Biochemist: The target is archaeal large ribosomal subunit protein uL23: MRSPYDILLKPFVTEKSMLQIERENKIWFIVYERATRTQIKNAVEEISGMKVSNINILRDKEGKKAIVKISKDFSAEELATKLGIF

The starting nanobody, numbered sequentially, is: QVQLQESGGGLVQAGGSLRLSCAASEHNEFIRVLGWFRQAPGKEREFVAAISVSDGSTYYADSVKGRFTISRDNAKRTQYLQMSSLKPEDTAVYYCAAALFDSTPFRVENFFYWGQGTQVTVSS

Structural biologist: All structures and binding changes here are computed, and none is confirmed by measurement.

Biochemist: What happens with leucine 100 to methionine, phenylalanine 101 to tyrosine and asparagine 110 to tyrosine in the nanobody's CDR3?

Structural biologist: Leu100 touches target Pro11, Phe101 touches Tyr5, Leu8, Leu9, Lys10, Phe29 and Ile47, and Asn110 grazes Leu9 and Lys10. The variant is a far better predicted binder and becomes the parent. Met100 now lies against target Leu8, Leu9, Lys10 and Leu83, Tyr101 against Asp6 and Leu9, and Tyr110 against Leu9. Binder Ser103 gains a hydrogen bond to target Asp6. The loop seems to reseat itself, but no single edit can take the credit.

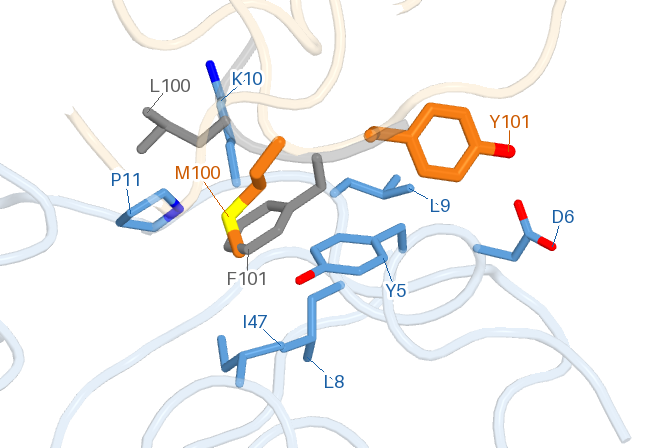
Edits at binder positions 100 and 101 near target Leu8, Leu9 and Lys10, with old side chains gray, new ones orange and target residues blue. Each close-up shows one of several predicted models, with close polar atoms joined by dashes; the text follows the consensus of the predictions, so the two can differ.

Biochemist: And phenylalanine 30 to glutamine, phenylalanine 111 to valine and phenylalanine 112 to glutamate?

Structural biologist: Phe30, in CDR1, rests on target Ile47, Lys82 and Leu83. Phe111 brushes Lys10, while Phe112 covers Lys10, Pro11, Val13 and Ile85. The predicted effect is strongly negative, and no reliable complex emerges. Polar side chains probably suit these two largely greasy patches poorly.

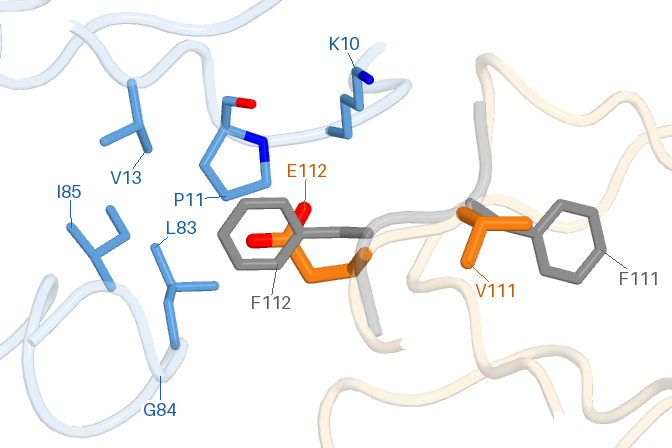
Binder Val111 and Glu112, overlaid on the parent's pose, near target Lys10, Pro11 and Val13.

Biochemist: What about tyrosine 101 to phenylalanine, aspartate 102 to alanine and phenylalanine 112 to leucine?

Structural biologist: Tyr101 meets target Asp6 and Leu9, and Phe112 the Pro11 patch. Asp102 forms a backbone hydrogen bond with target Tyr5 but sits near the similarly charged Asp6. The variant is far inferior by the score. Its placement is uncertain, so contacts cannot identify the cause.

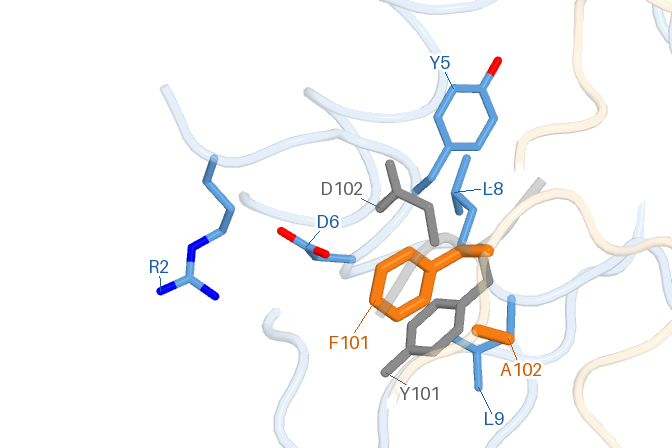
Binder Phe101 and Ala102 near target Tyr5, Asp6 and Leu9.

Biochemist: How about phenylalanine 30 to tyrosine, arginine 32 to glutamate and tyrosine 113 to tryptophan?

Structural biologist: Phe30 contacts the target's Ile47 patch and Arg32 its Tyr5. Tyr113 leans on target Leu83 and hydrogen-bonds to its backbone. These edits are predicted to be harmful. Tyr30 adds a bond to the backbone of target Ile47, and Glu32 still touches Tyr5. Trp113 keeps the Leu83 bond but loses the packing, and binder Phe112 leaves target Ile85. Those losses may outweigh the added bond.

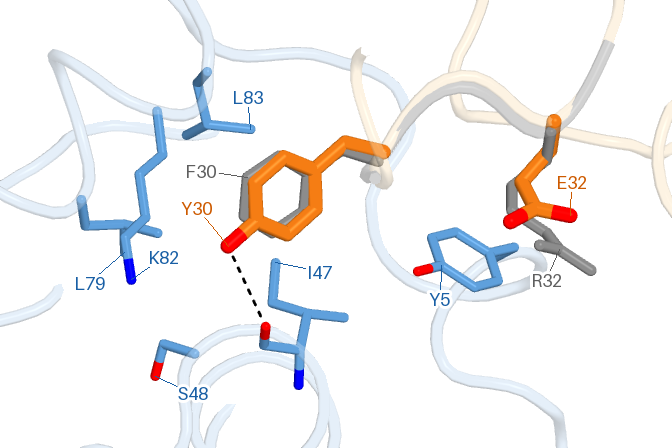
Binder Tyr30 and Glu32 near target Tyr5, Ile47 and Leu83.

Biochemist: Suppose we take glutamate 109 to glutamine and tyrosine 113 to leucine?

Structural biologist: Glu109 hydrogen-bonds through its backbone to target Lys10, and Tyr113 holds Leu83. This is a much poorer predicted binder. Gln109 preserves its bond, but Leu113 only skims target Gly84, and binder Phe112 loses Val13 and Ile85. Leucine is shorter and has no hydroxyl, which plausibly loosens this edge of the interface.

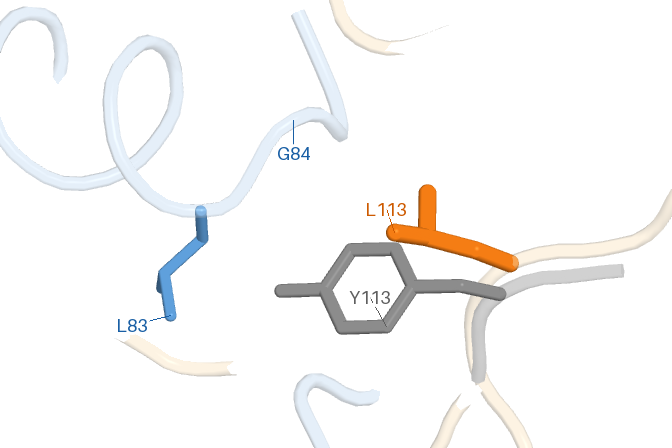
Binder Leu113 near target Leu83 and Gly84.

Biochemist: What of arginine 32 to lysine with methionine 100 to arginine?

Structural biologist: Arg32 lies on target Tyr5, and Met100 among Leu8, Leu9, Lys10 and Leu83. The pair is predicted to be very harmful, leaving no dependable pose. A positive charge amid leucines and beside a lysine is a likely problem.

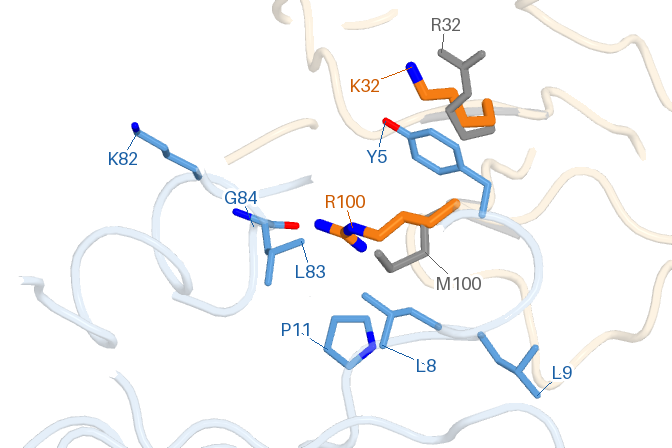
Binder Lys32 and Arg100, overlaid on the parent's pose, near target Tyr5, Leu8 and Leu9.

Biochemist: And phenylalanine 30 to asparagine with tyrosine 113 to leucine?

Structural biologist: Both original rings touch target Leu83, and Phe30 also reaches Ile47 and Lys82. By the score, the variant is far inferior. Asn30 hydrogen-bonds to target Tyr5 and keeps Leu83 but gives up Ile47 and Lys82, while Leu113 again loses its hold. The new polar contact apparently cannot make up for the missing rings.

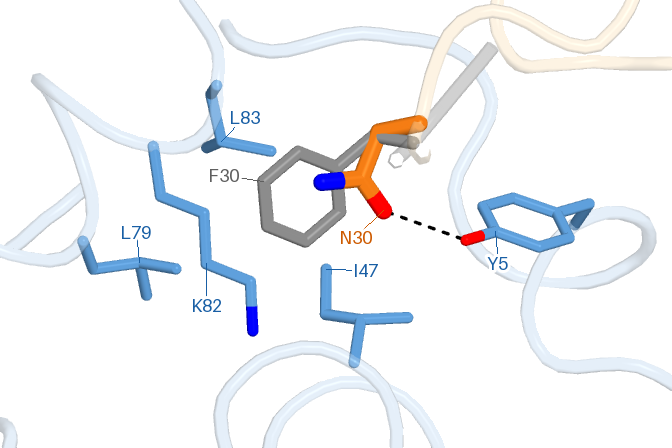
Binder Asn30 near target Tyr5, Ile47 and Leu83.

Biochemist: How do phenylalanine 30 to tryptophan, serine 103 to alanine and glutamate 109 to arginine fare?

Structural biologist: Phe30 sits on the target's Ile47 patch, Ser103 bonds to Asp6, and Glu109 to Lys10. Their predicted effect is strongly negative, with no trustworthy structure. Extra bulk, a lost hydroxyl and a positive charge near target Lys10 could each contribute.

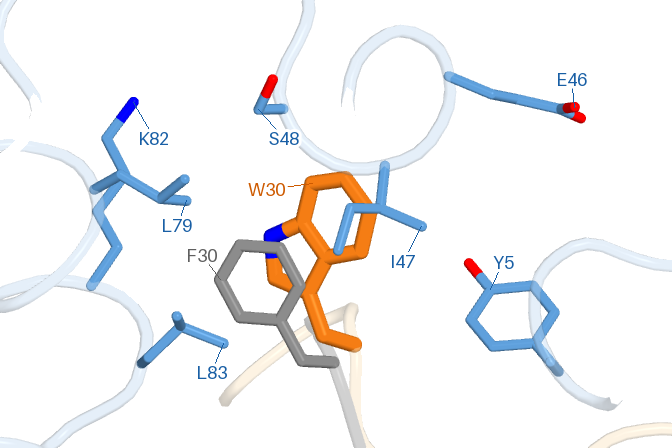
Binder Trp30, overlaid on the parent's pose, near target Ile47, Lys82 and Leu83.

Biochemist: What about methionine 100 to arginine, tyrosine 101 to isoleucine and phenylalanine 111 to glutamine?

Structural biologist: Met100 and Tyr101 share target Leu9, and Phe111 just reaches Lys10. The result is a far poorer predicted binder that cannot be placed reliably. Arg100 is again a suspect, though it never appears alone.

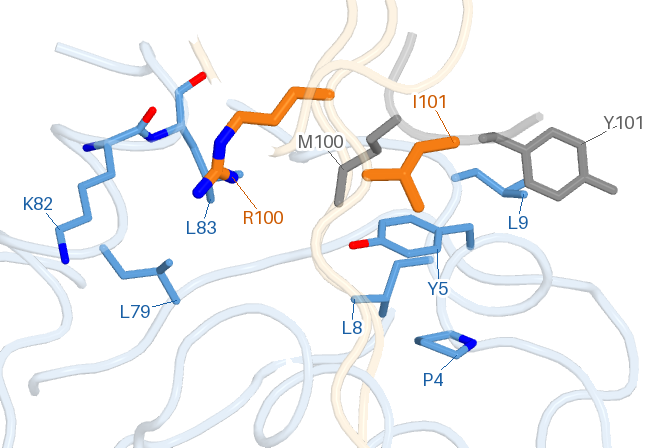
Binder Arg100 and Ile101, overlaid on the parent's pose, near target Leu8, Leu9 and Leu83.

Biochemist: And tyrosine 101 to phenylalanine, aspartate 102 to glutamine and phenylalanine 112 to alanine?

Structural biologist: Tyr101 and Asp102 lie by target Asp6, and Phe112 spans Lys10, Pro11, Val13 and Ile85. The combination is predicted to be very harmful, and its pose is unresolved. Alanine's lone methyl group probably leaves the Pro11 patch uncovered.

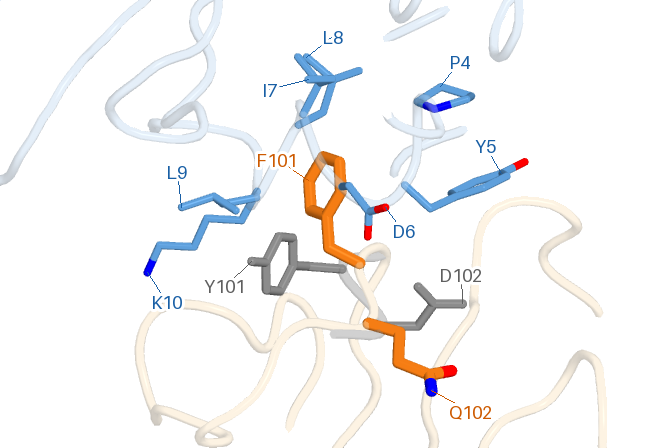
Binder Phe101 and Gln102, overlaid on the parent's pose, near target Tyr5, Asp6 and Leu9.

Biochemist: What comes of phenylalanine 112 to leucine with tyrosine 113 to tryptophan?

Structural biologist: These neighbours cover the target's Pro11 patch and Leu83, respectively. The variant is inferior by the score. Leu112 retains only Pro11, and Trp113 merely grazes Leu83 and Gly84, without the hydrogen bond. Staying hydrophobic seems insufficient here without the matching shape.

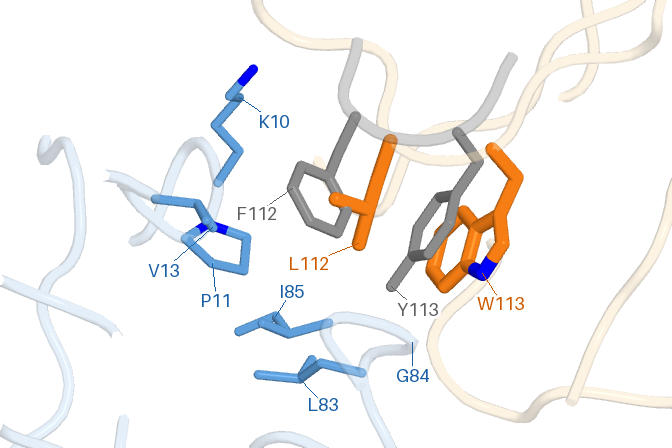
Binder Leu112 and Trp113 near target Pro11, Val13 and Leu83.

Biochemist: And tyrosine 101 to phenylalanine with aspartate 102 to glutamine?

Structural biologist: Tyr101 touches target Asp6 and Leu9, while Asp102 pairs with the Tyr5 backbone, close to Asp6. The predicted effect is strongly positive, and this becomes the parent. Phe101 keeps the same contacts. Gln102 keeps the backbone bond, adds hydrogen bonds to target Ser3 and Asp6, and nestles against Tyr5 and Asp6. Replacing charge repulsion with a bonding amide is the likely gain, although the edits are not separated. The earlier variant with this pair differs only by Ala112, which pins its large predicted loss on that edit.

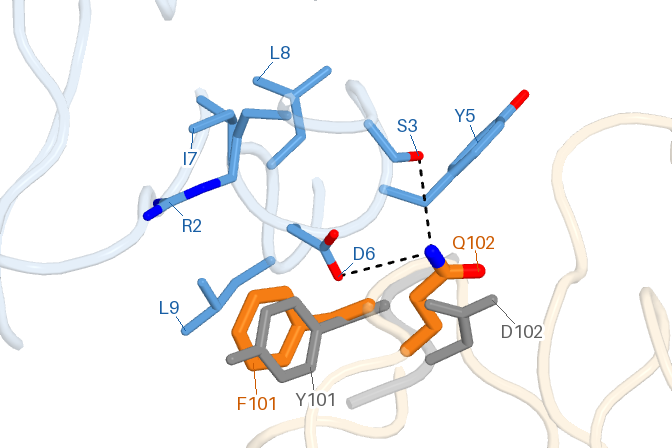
Binder Phe101 and Gln102 near target Ser3, Tyr5, Asp6 and Leu9.

Biochemist: From there, what about arginine 32 to tyrosine and phenylalanine 112 to leucine?

Structural biologist: Arg32 touches target Tyr5, and Phe112 now covers Lys10, Pro11 and Val13. This is a much poorer predicted binder, lacking a credible pose. Leucine may again cover too little, but Tyr32 could share the blame.

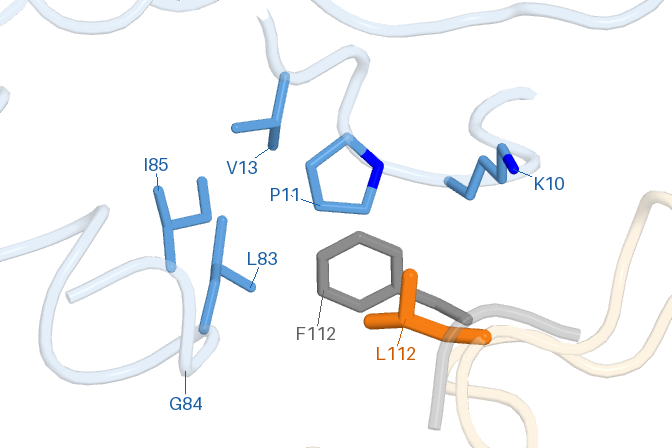
Binder Leu112 near target Lys10, Pro11 and Val13.

Biochemist: And phenylalanine 30 to tyrosine, phenylalanine 101 to leucine and tyrosine 110 to tryptophan?

Structural biologist: Phe30 rests on the target's Ile47 patch, Phe101 on Asp6 and Leu9, and Tyr110 on Leu9. The edits are predicted to be very harmful, and the binding geometry is uncertain. Reshaping both rings around Leu9 may spoil the fit.

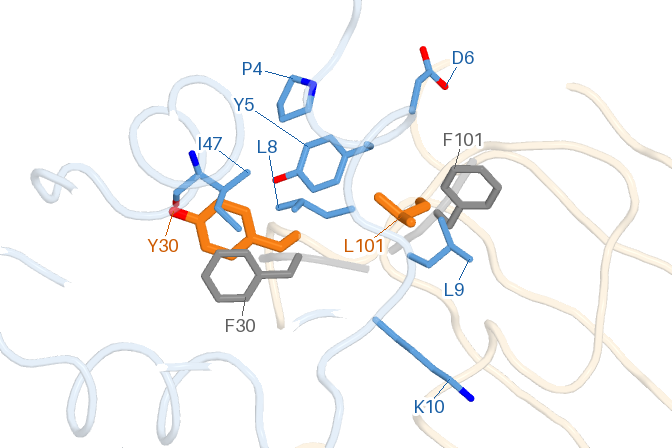
Binder Tyr30 and Leu101, overlaid on the parent's pose, near target Asp6, Leu9 and Ile47.

Biochemist: How about arginine 32 to isoleucine with phenylalanine 112 to tryptophan?

Structural biologist: Arg32 meets target Tyr5, and Phe112 the Pro11 patch. The variant is far inferior by the score, with no dependable contacts to explain why. Tryptophan could be too bulky, or isoleucine too short to reach Tyr5.

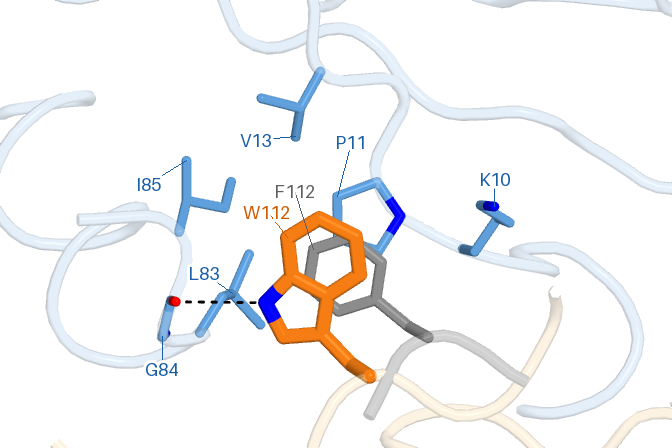
Binder Trp112 near target Lys10, Pro11 and Val13.

Biochemist: And methionine 100 to phenylalanine with phenylalanine 112 to glutamine?

Structural biologist: Met100 fits against target Tyr5, Leu8, Leu9 and Lys10, and Phe112 against Lys10, Pro11 and Val13. The predicted effect is strongly negative, with no convincing complex. A rigid ring may fit worse than flexible methionine, and glutamine offers little hydrophobic cover.

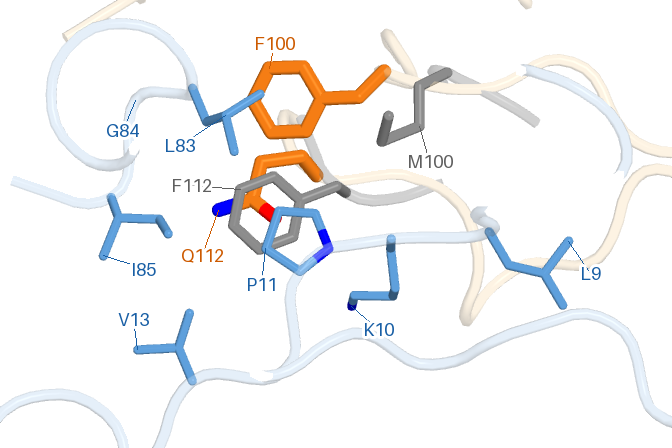
Binder Phe100 and Gln112 near target Leu9, Pro11 and Val13.

Biochemist: Which design is best overall?

Structural biologist: The current parent, a far better predicted binder than the start, with a confidently modelled interface. It carries Met100, Gln102 and Tyr110, with position 101 back to phenylalanine: QVQLQESGGGLVQAGGSLRLSCAASEHNEFIRVLGWFRQAPGKEREFVAAISVSDGSTYYADSVKGRFTISRDNAKRTQYLQMSSLKPEDTAVYYCAAAMFQSTPFRVEYFFYWGQGTQVTVSS

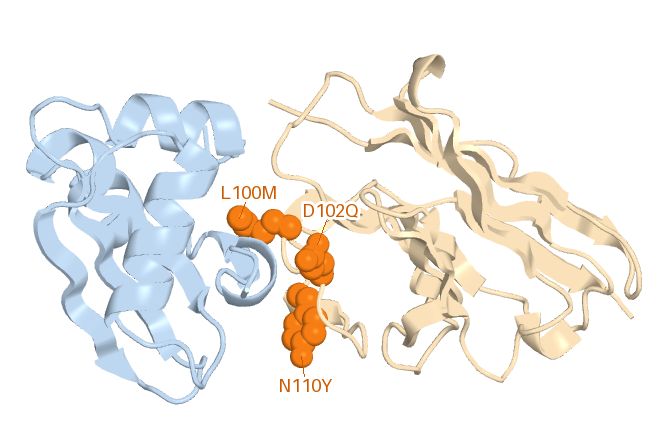
The final complex, with the target pale blue, the binder pale orange and side chains differing from the start as orange spheres.

Biochemist: So what does this target want from a binder?

Structural biologist: The predictions favor hydrophobic cover along target Leu8 to Val13: flexible Met100, aromatic rings at binder positions 101 and 110, and, best supported, Phe112. Near target Ser3 and Asp6, they favor neutral hydrogen-bonding side chains, Gln102 and Ser103, with backbone bonds from binder positions 102 and 109 to target Tyr5 and Lys10. They also favor keeping Phe30 on target Ile47, Lys82 and Leu83, Arg32 on Tyr5, and Tyr113 bonded to Leu83. They disfavor a negative charge beside target Asp6, arginine at binder position 100, and shrinking, enlarging or adding polarity to the rings at 30, 112 and 113, though most of this evidence comes from combined edits.